The target is a YecA family protein from Thiohalomonas denitrificans.

Target sequence: MSDNHQAIEQLTHALEMVNRETGAVECHGLLTGLLCARPELSGQEWVEFVAAGENPEQGAAIFKALYSETVRQLENSVLDFHPLLPDEDEALEERVAALAEWVQGFLLGLAEEGMADPDRLPEDSAEIVRDFADIAAAESYEFGEGEEDESAYTELLEYVRTGVLLVNEEVNPTKAPPLGDVTLH

Starting binder sequence: QSEILKMLFELSKKRNRYVIKTFLARTRRRIAAAEDKGENEEELEELEELEEELEELLEEVEEEMQ

Here is the predicted structure of the unmutated complex.
Amino acid sequence: MSDNHQAIEQLTHALEMVNRETGAVECHGLLTGLLCARPELSGQEWVEFVAAGENPEQGAAIFKALYSETVRQLENSVLDFHPLLPDEDEALEERVAALAEWVQGFLLGLAEEGMADPDRLPEDSAEIVRDFADIAAAESYEFGEGEEDESAYTELLEYVRTGVLLVNEEVNPTKAPPLGDVTLH
Amino acid sequence: QSEILKMLFELSKKRNRYVIKTFLARTRRRIAAAEDKGENEEELEELEELEEELEELLEEVEEEMQ
């Protein structure tokens, strides 16, 4: 049994309890984008944001668990951050669609803090956000079942994963001034 | 398809550069924190050596992208 499958089911249930239409995958993307743009976001603020309008006590434990794990992964010293996506035994078409949904959530999270406009971002983060917009806008991929298609998905996922980590370093308000330090040779 | 392969190759190059820049940014924060606390000169020297290695690797990767 896959850990992601169970986590996605639990988060889906919590989102239904607060009548939020956001899917679990998009929700994890949303949290990640919020944290990149506003690292001071607390777990309680996250719970109140995701449960806005309905019964924030319901699902709170699940939302806080997602918050804590996401923060841990974003700050992990070995770059062990992973978008919450369907496992590899799911159909490729479903995984590709989920990746696009995750990226859409991430861009929405950045947008809540005004950080989704490439013109306002450091050069590398602007490039990443533009590429993410293309990934999120891909309405359908006609992927076969060959090794080439699996490799394409894997590369897109790795691009998203590593792009998120760099955005987290560059867009974070407490670290924004060191952009020149990051890119100097 | 040729266009897909070109896209994947470009994404792979960008990804490698982003990984190095992420490690470099984190290493620099750890150096700043260690300097603030005045702790463990051995750890600070190791972090500064890592920073230099990452800067060299970044230069190499950026040359390959040109």

Nothing here was made or tested, so all structures and binding effects are predictions.

## Arg17 and Thr22

Changing binder Arg17 to Asp and Thr22 to Asn is predicted to be very damaging, and the variant cannot be placed reliably. Arg17 forms salt bridges with target Asp124 and Glu127, which would probably repel Asp. The more polar Asn may also suit target Leu165 less well than Thr does.

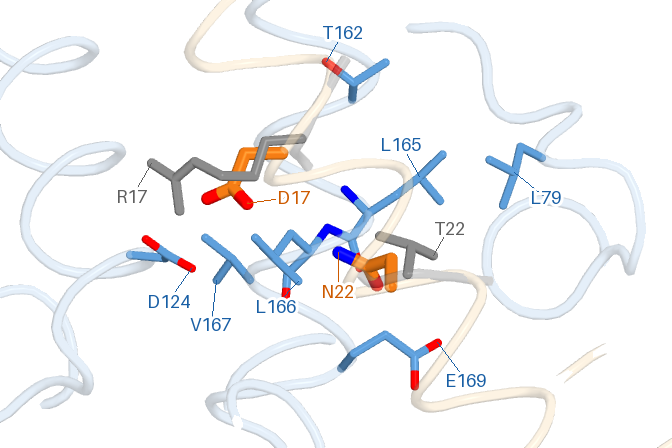
Arg17 to Asp and Thr22 to Asn, laid onto the starting pose near target Asp124 and Leu165, with old side chains gray, new ones orange and target residues blue. These views use one predicted model apiece and draw its polar contacts as dashes; the text goes by what most predictions agree on, which may be fewer bonds.

## Phe23 and Arg29

With Phe23 to Trp and Arg29 to Glu, the modelled interaction gets weaker. The ring at position 23 moves from target Leu79 to Val78. Glu29 reaches target Lys175, but replaces a salt bridge to target Glu169 with a like-charge encounter, a plausible cost.

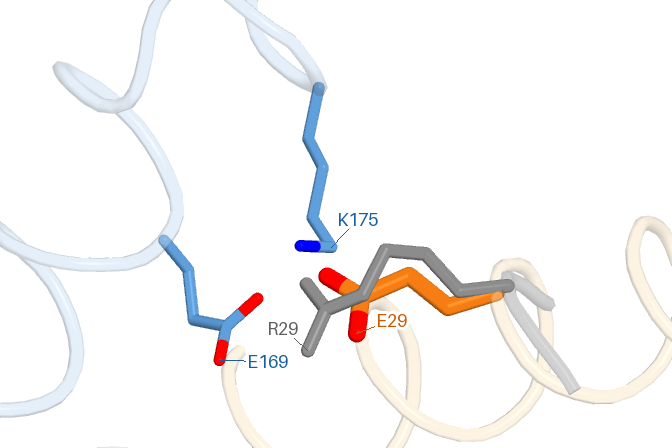
Arg29 to Glu, with target Glu169 and Lys175.

## Gln1 and Arg28

Gln1 to Arg with Arg28 to Tyr is predicted to be tolerated. Neither original residue holds steady contact, nor does Tyr28. Arg1 gains a salt bridge to target Glu148, perhaps too exposed to matter. The starting sequence remains the working design.

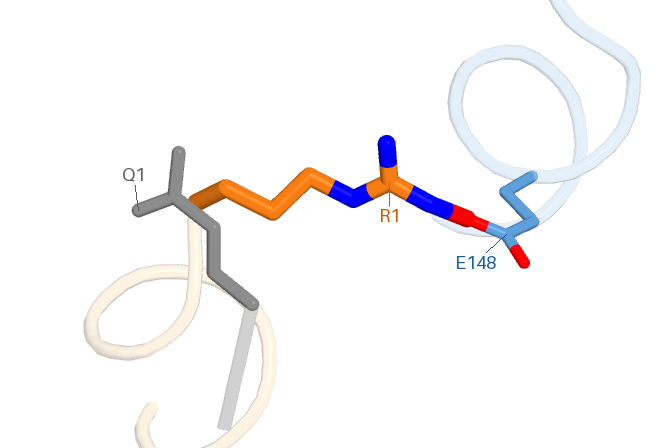
Gln1 to Arg, with target Glu148.

## Leu8 and Arg26

The variant carrying Leu8 to Phe and Arg26 to Thr ranks far worse, with no dependable binding geometry. Arg26 hydrogen-bonds to the target backbone at Leu74 and Asn76 and pairs with Glu169, a network Thr seems too short to rebuild. Phe might also crowd target Ala152 and Glu155, where Leu8 rests.

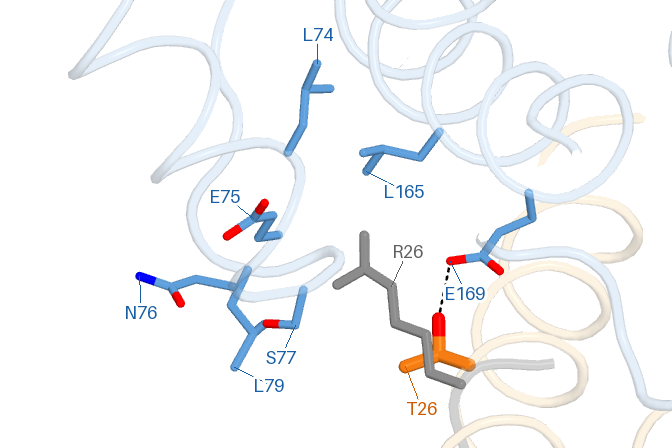
Arg26 to Thr, with target Leu74, Asn76 and Glu169.

## Leu24 and Leu58

Leu24 to Phe together with Leu58 to Glu is expected to give a weaker binder. Neither position steadily touches the target before or after, and small shifts elsewhere offer no clear explanation. Glu58, on the second helix, might disturb the binder's own packing.

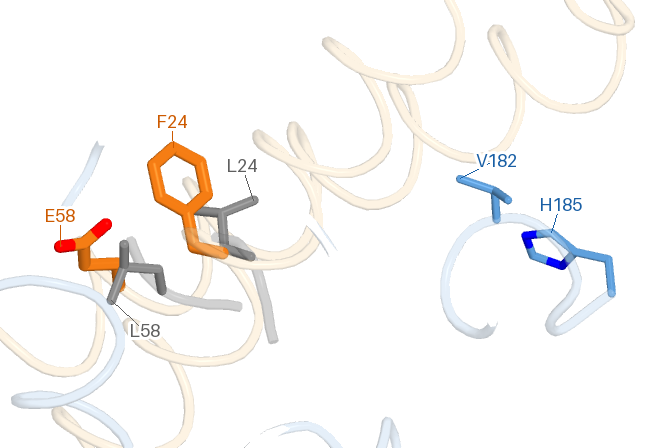
Leu24 to Phe and Leu58 to Glu, with target Val182 and His185.

## Leu11 and Arg26

Changing Leu11 to Glu and Arg26 to Asp is predicted to be severely damaging, leaving the binder's position uncertain. Glu would put charge where Leu11 lies against target Tyr159, while Asp would bring a negative group toward target Glu169 and the backbone carbonyls that Arg26 engages.

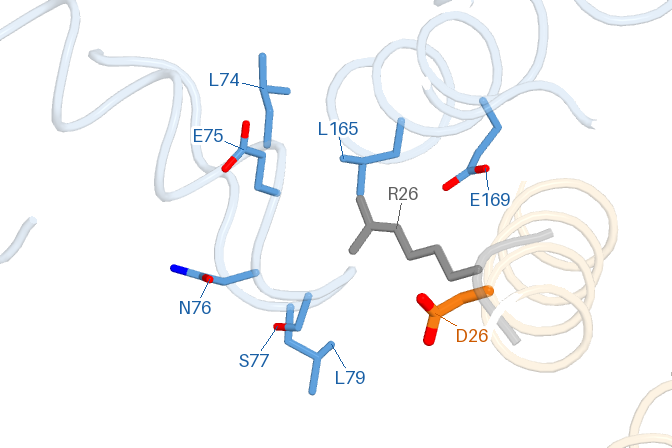
Arg26 to Asp, with target Leu74, Asn76 and Glu169.

## Tyr18 and Glu62

Tyr18 to Leu with Glu62 to Gln ranks worse. Leu keeps hydrophobic contact with target Ile128, Tyr159 and Leu166 and adds Thr162, but loses the touch on Asp124 and the hydrogen bond to Glu127. Position 62 stays off the target, so the missing tyrosine is the likelier cause.

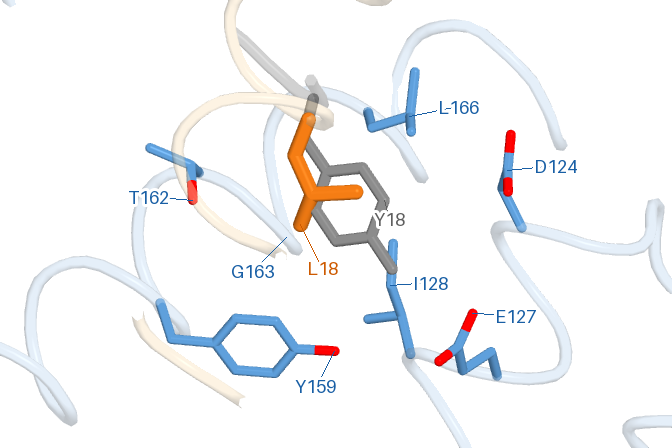
Tyr18 to Leu, with target Glu127, Ile128, Tyr159 and Leu166.

## Leu5 and Met7

Leu5 to Gln with Met7 to Phe is predicted to be advantageous, and this variant becomes the working design. The contacts do not explain why: neither old residue steadily engages the target, Gln5 only grazes target Glu148, and Phe7 finds no lasting partner in this model.

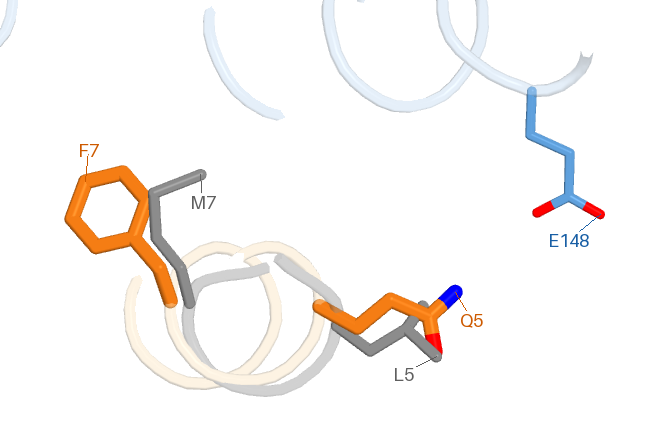
Leu5 to Gln and Met7 to Phe, with target Glu148.

## Leu11 and Tyr18

After Leu11 to Ile and Tyr18 to Arg, the variant is expected to be a much weaker binder, and no trustworthy complex emerges. Both original residues lean on target Tyr159. Arg would push charge toward target Ile128 and Leu166, and Ile, branching close to the backbone, may fit differently from Leu.

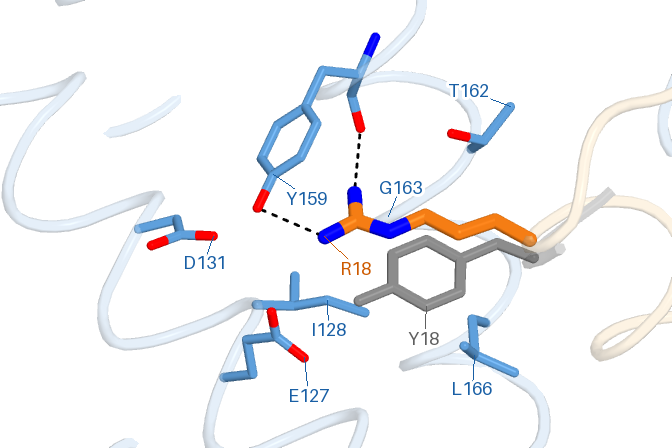
Tyr18 to Arg, with target Ile128, Tyr159 and Leu166.

## Glu3 and Ile4

Glu3 to Lys with Ile4 to Asn ranks about level and is not kept. Position 3 stays free of the target. Asn4 meets target Tyr141, where Ile4 met Phe143, and binder Leu8 also picks up Tyr141, suggesting an adaptable edge of the interface.

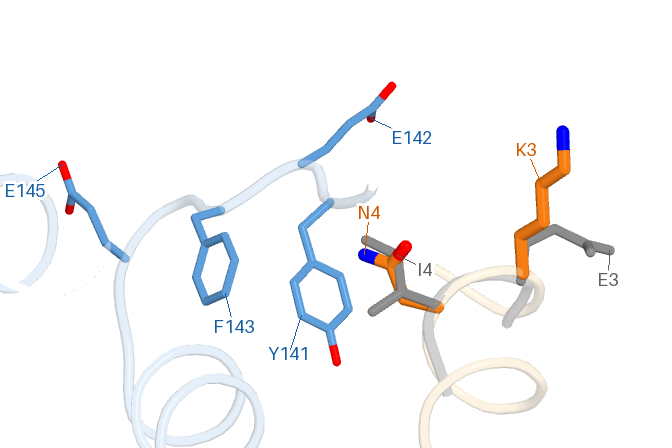
Glu3 to Lys and Ile4 to Asn, with target Tyr141 and Phe143.

## Leu11 and Arg29

With Leu11 to Phe and Arg29 to His, the modelled interaction gets much weaker. Phe11 spreads beyond target Tyr159 to Asp131, Ile135 and Leu156. His29 hydrogen-bonds to the target backbone at Lys175 and touches Ala176 and Pro177, but forfeits Arg's salt bridges to Glu75 and Glu169. The new contacts apparently cannot compensate.

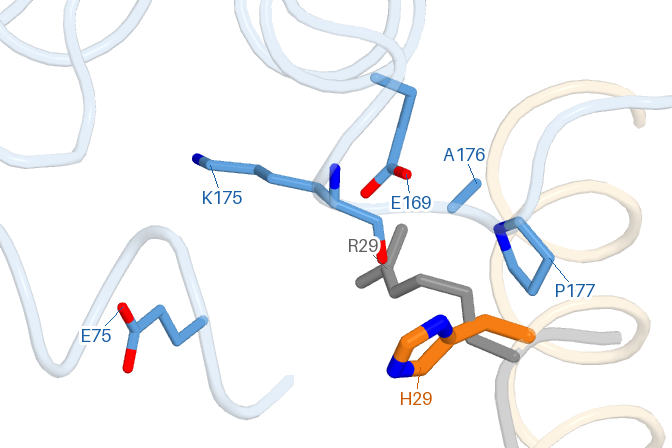
Arg29 to His, with target Glu75, Glu169 and Lys175.

## Lys21 and Arg26

Lys21 to Trp with Arg26 to Gln ranks far worse, and the binder shifts. Trp21 gives up the salt bridge to target Asp124 and lies along Leu166, Glu169 and Glu170. Gln26 loses Arg's backbone hydrogen bonds and salt bridge, merely brushing target Val78 and Glu169. Removing positive charge from this acidic surface probably loosens the helix.

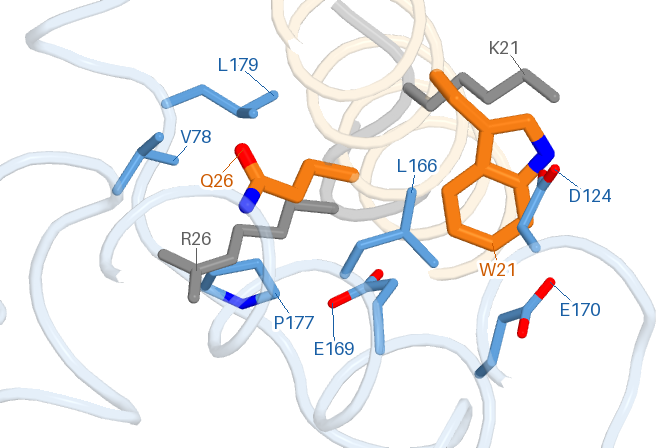
Lys21 to Trp and Arg26 to Gln, with target Val78, Asp124, Leu166 and Glu169.

## Leu11 and Lys21

Leu11 to Phe, now with Lys21 to Arg, is predicted to be damaging. Arg21 keeps the bridge to target Asp124 and adds Glu170, but leaves Leu166. Phe11 again extends past target Tyr159 to Asp131 and Leu156. The ring may be too bulky, though it is never tried alone.

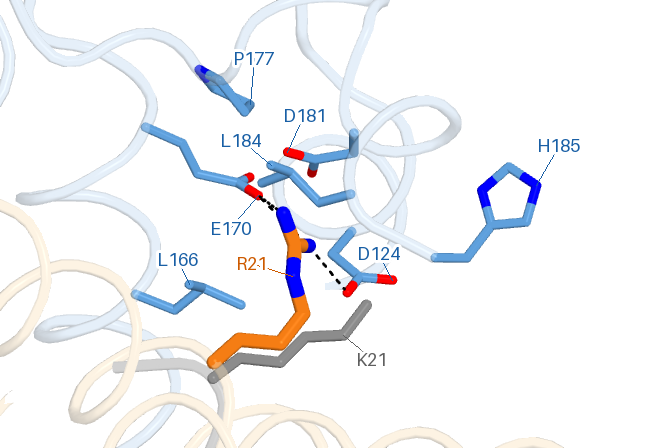
Lys21 to Arg, with target Asp124, Leu166 and Glu170.

## Arg15 and Phe23

The variant with Arg15 to Asn and Phe23 to Ile is expected to be a weaker binder. Arg15 stretches across target Glu158, Tyr159 and Thr162, whereas Asn reaches only Thr162, with a hydrogen bond. Ile23 retains target Leu79. Either smaller side chain could be covering too little surface.

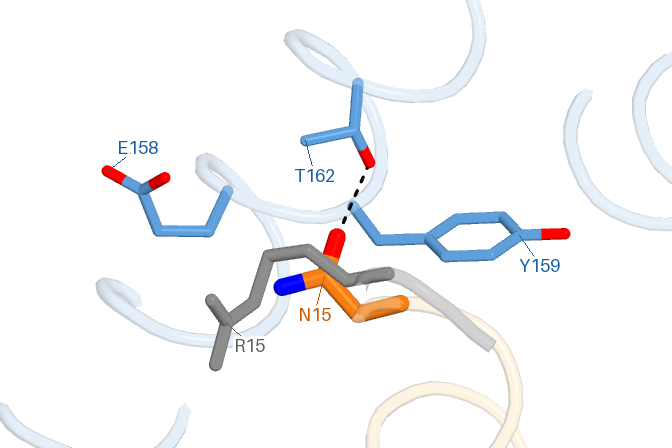
Arg15 to Asn, with target Glu158, Tyr159 and Thr162.

## Ile4 and Thr22

With Ile4 to Met and Thr22 to Val, the modelled interaction gets stronger, and both changes join the working design. Met4 trades target Phe143 for Tyr141. Val22 keeps target Leu79 and Leu165 and adds Leu166; a methyl in place of a hydroxyl should suit these leucines. Binder Arg15 also gains hydrogen bonds to target Glu158 and Thr162 and a salt bridge to Glu158. Neither change can be credited alone.

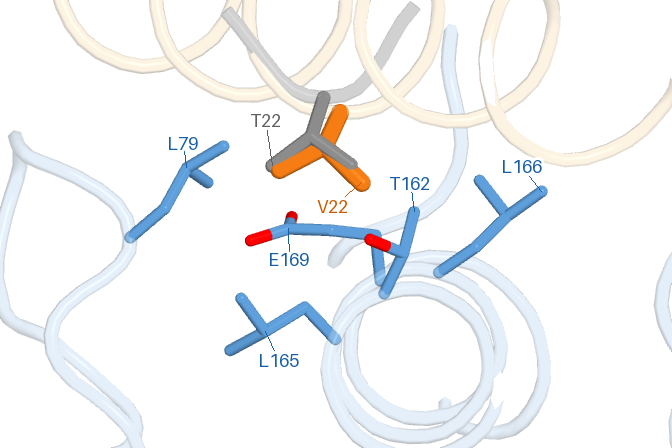
Thr22 to Val, with target Leu79, Leu165 and Leu166.

## Arg15 and Arg26

Arg15 to Glu with Arg26 to Asn ranks worse. Glu15 still lies along the target helix and hydrogen-bonds to Thr162, but its charge now opposes target Glu158. Asn26 loses hold of target Leu74, Asn76 and Glu169. Both effects plausibly contribute.

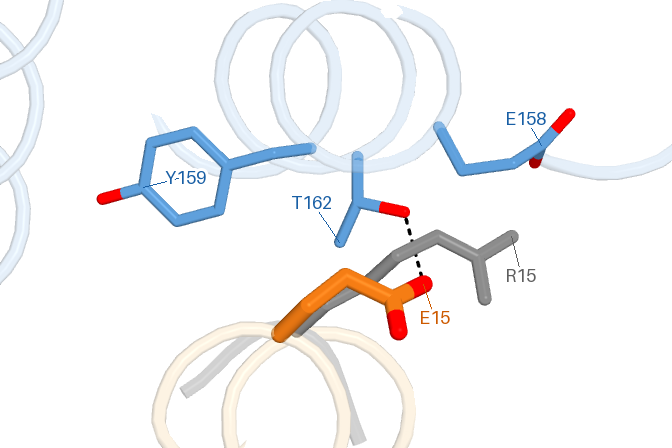
Arg15 to Glu, with target Glu158, Tyr159 and Thr162.

## Phe23 and Arg28

Phe23 to Tyr with Arg28 to Asn is predicted to be tolerated, without displacing the working design. Tyr23 keeps target Leu79 and adds hydrogen bonds to His185 and the Thr183 backbone, while Asn28 drops a faint touch on target Leu184. The target's tail may be too mobile to reward these bonds.

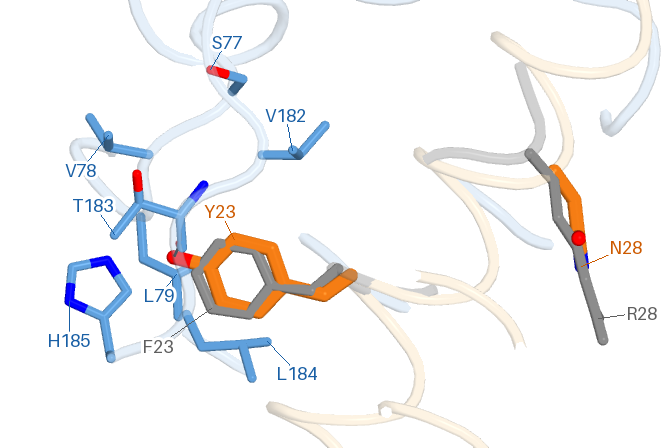
Phe23 to Tyr and Arg28 to Asn, with target Leu79, Thr183, Leu184 and His185.

## Arg15 and Arg17

Arg15 to Trp with Arg17 to Gln leaves the modelled interaction essentially unchanged and is not carried forward. Trp15 loses the salt bridge to target Glu158 but preserves Arg's packing and hydrogen bonds. Gln17 lets go of target Asp124 and Glu127, while binder Phe7 gains target Leu156. Neither positive charge appears essential, at least in this combination.

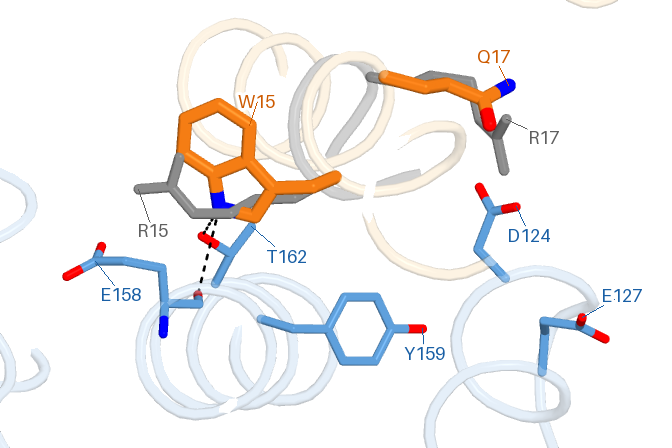
Arg15 to Trp and Arg17 to Gln, with target Asp124, Glu127, Glu158 and Thr162.

## What this target wants

The best design combines Ile4 to Met, Leu5 to Gln, Met7 to Phe and Thr22 to Val. It ranks far better than the start, with a confidently predicted interface.

Final binder sequence: QSEMQKFLFELSKKRNRYVIKVFLARTRRRIAAAEDKGENEEELEELEELEEELEELLEEVEEEMQ

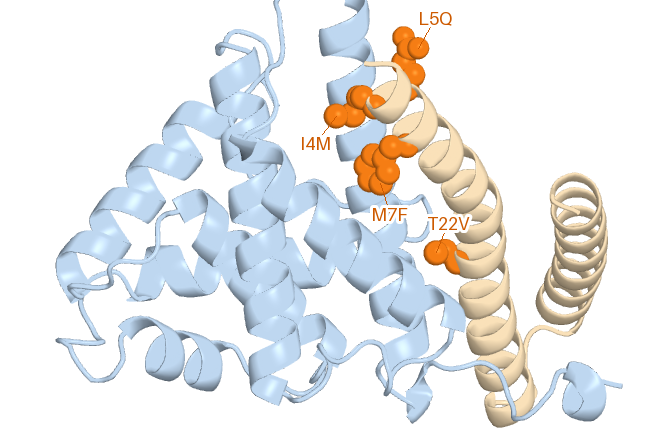
The final complex, with the target pale blue, the binder pale orange and the changed side chains as orange spheres.

The predictions favor a first helix with a hydrophobic stripe flanked by positive charge. Binder Leu11 and Tyr18 rest on target Tyr159, with the tyrosine also bonding to Glu127. Val22 fits among target Leu79, Leu165 and Leu166, and position 23 accepts Phe or Tyr against Leu79. Near the binder's N terminus, Met4 meets target Tyr141, Phe7 now meets Asp134 and Ile135, and Leu8 meets Ala152, Glu155 and Leu156.

On the flanks, the models favor Arg26 for the target's Leu74 and Asn76 backbone and Glu169, Arg29 for Glu75 and Glu169, and Lys21 for Asp124. Binder Lys14, never varied, pairs with target Glu127 and Asp131. Position 15 seems to need a large hydrogen-bond donor, Arg or Trp, across target Glu158 and Thr162.

Since the changes came in pairs, individual preferences remain inferences. The predictions argue against acidic residues at binder positions 11, 15, 17, 26 and 29, against replacing Leu11, Tyr18 or Arg26, and against assuming that extra contacts mean a better design.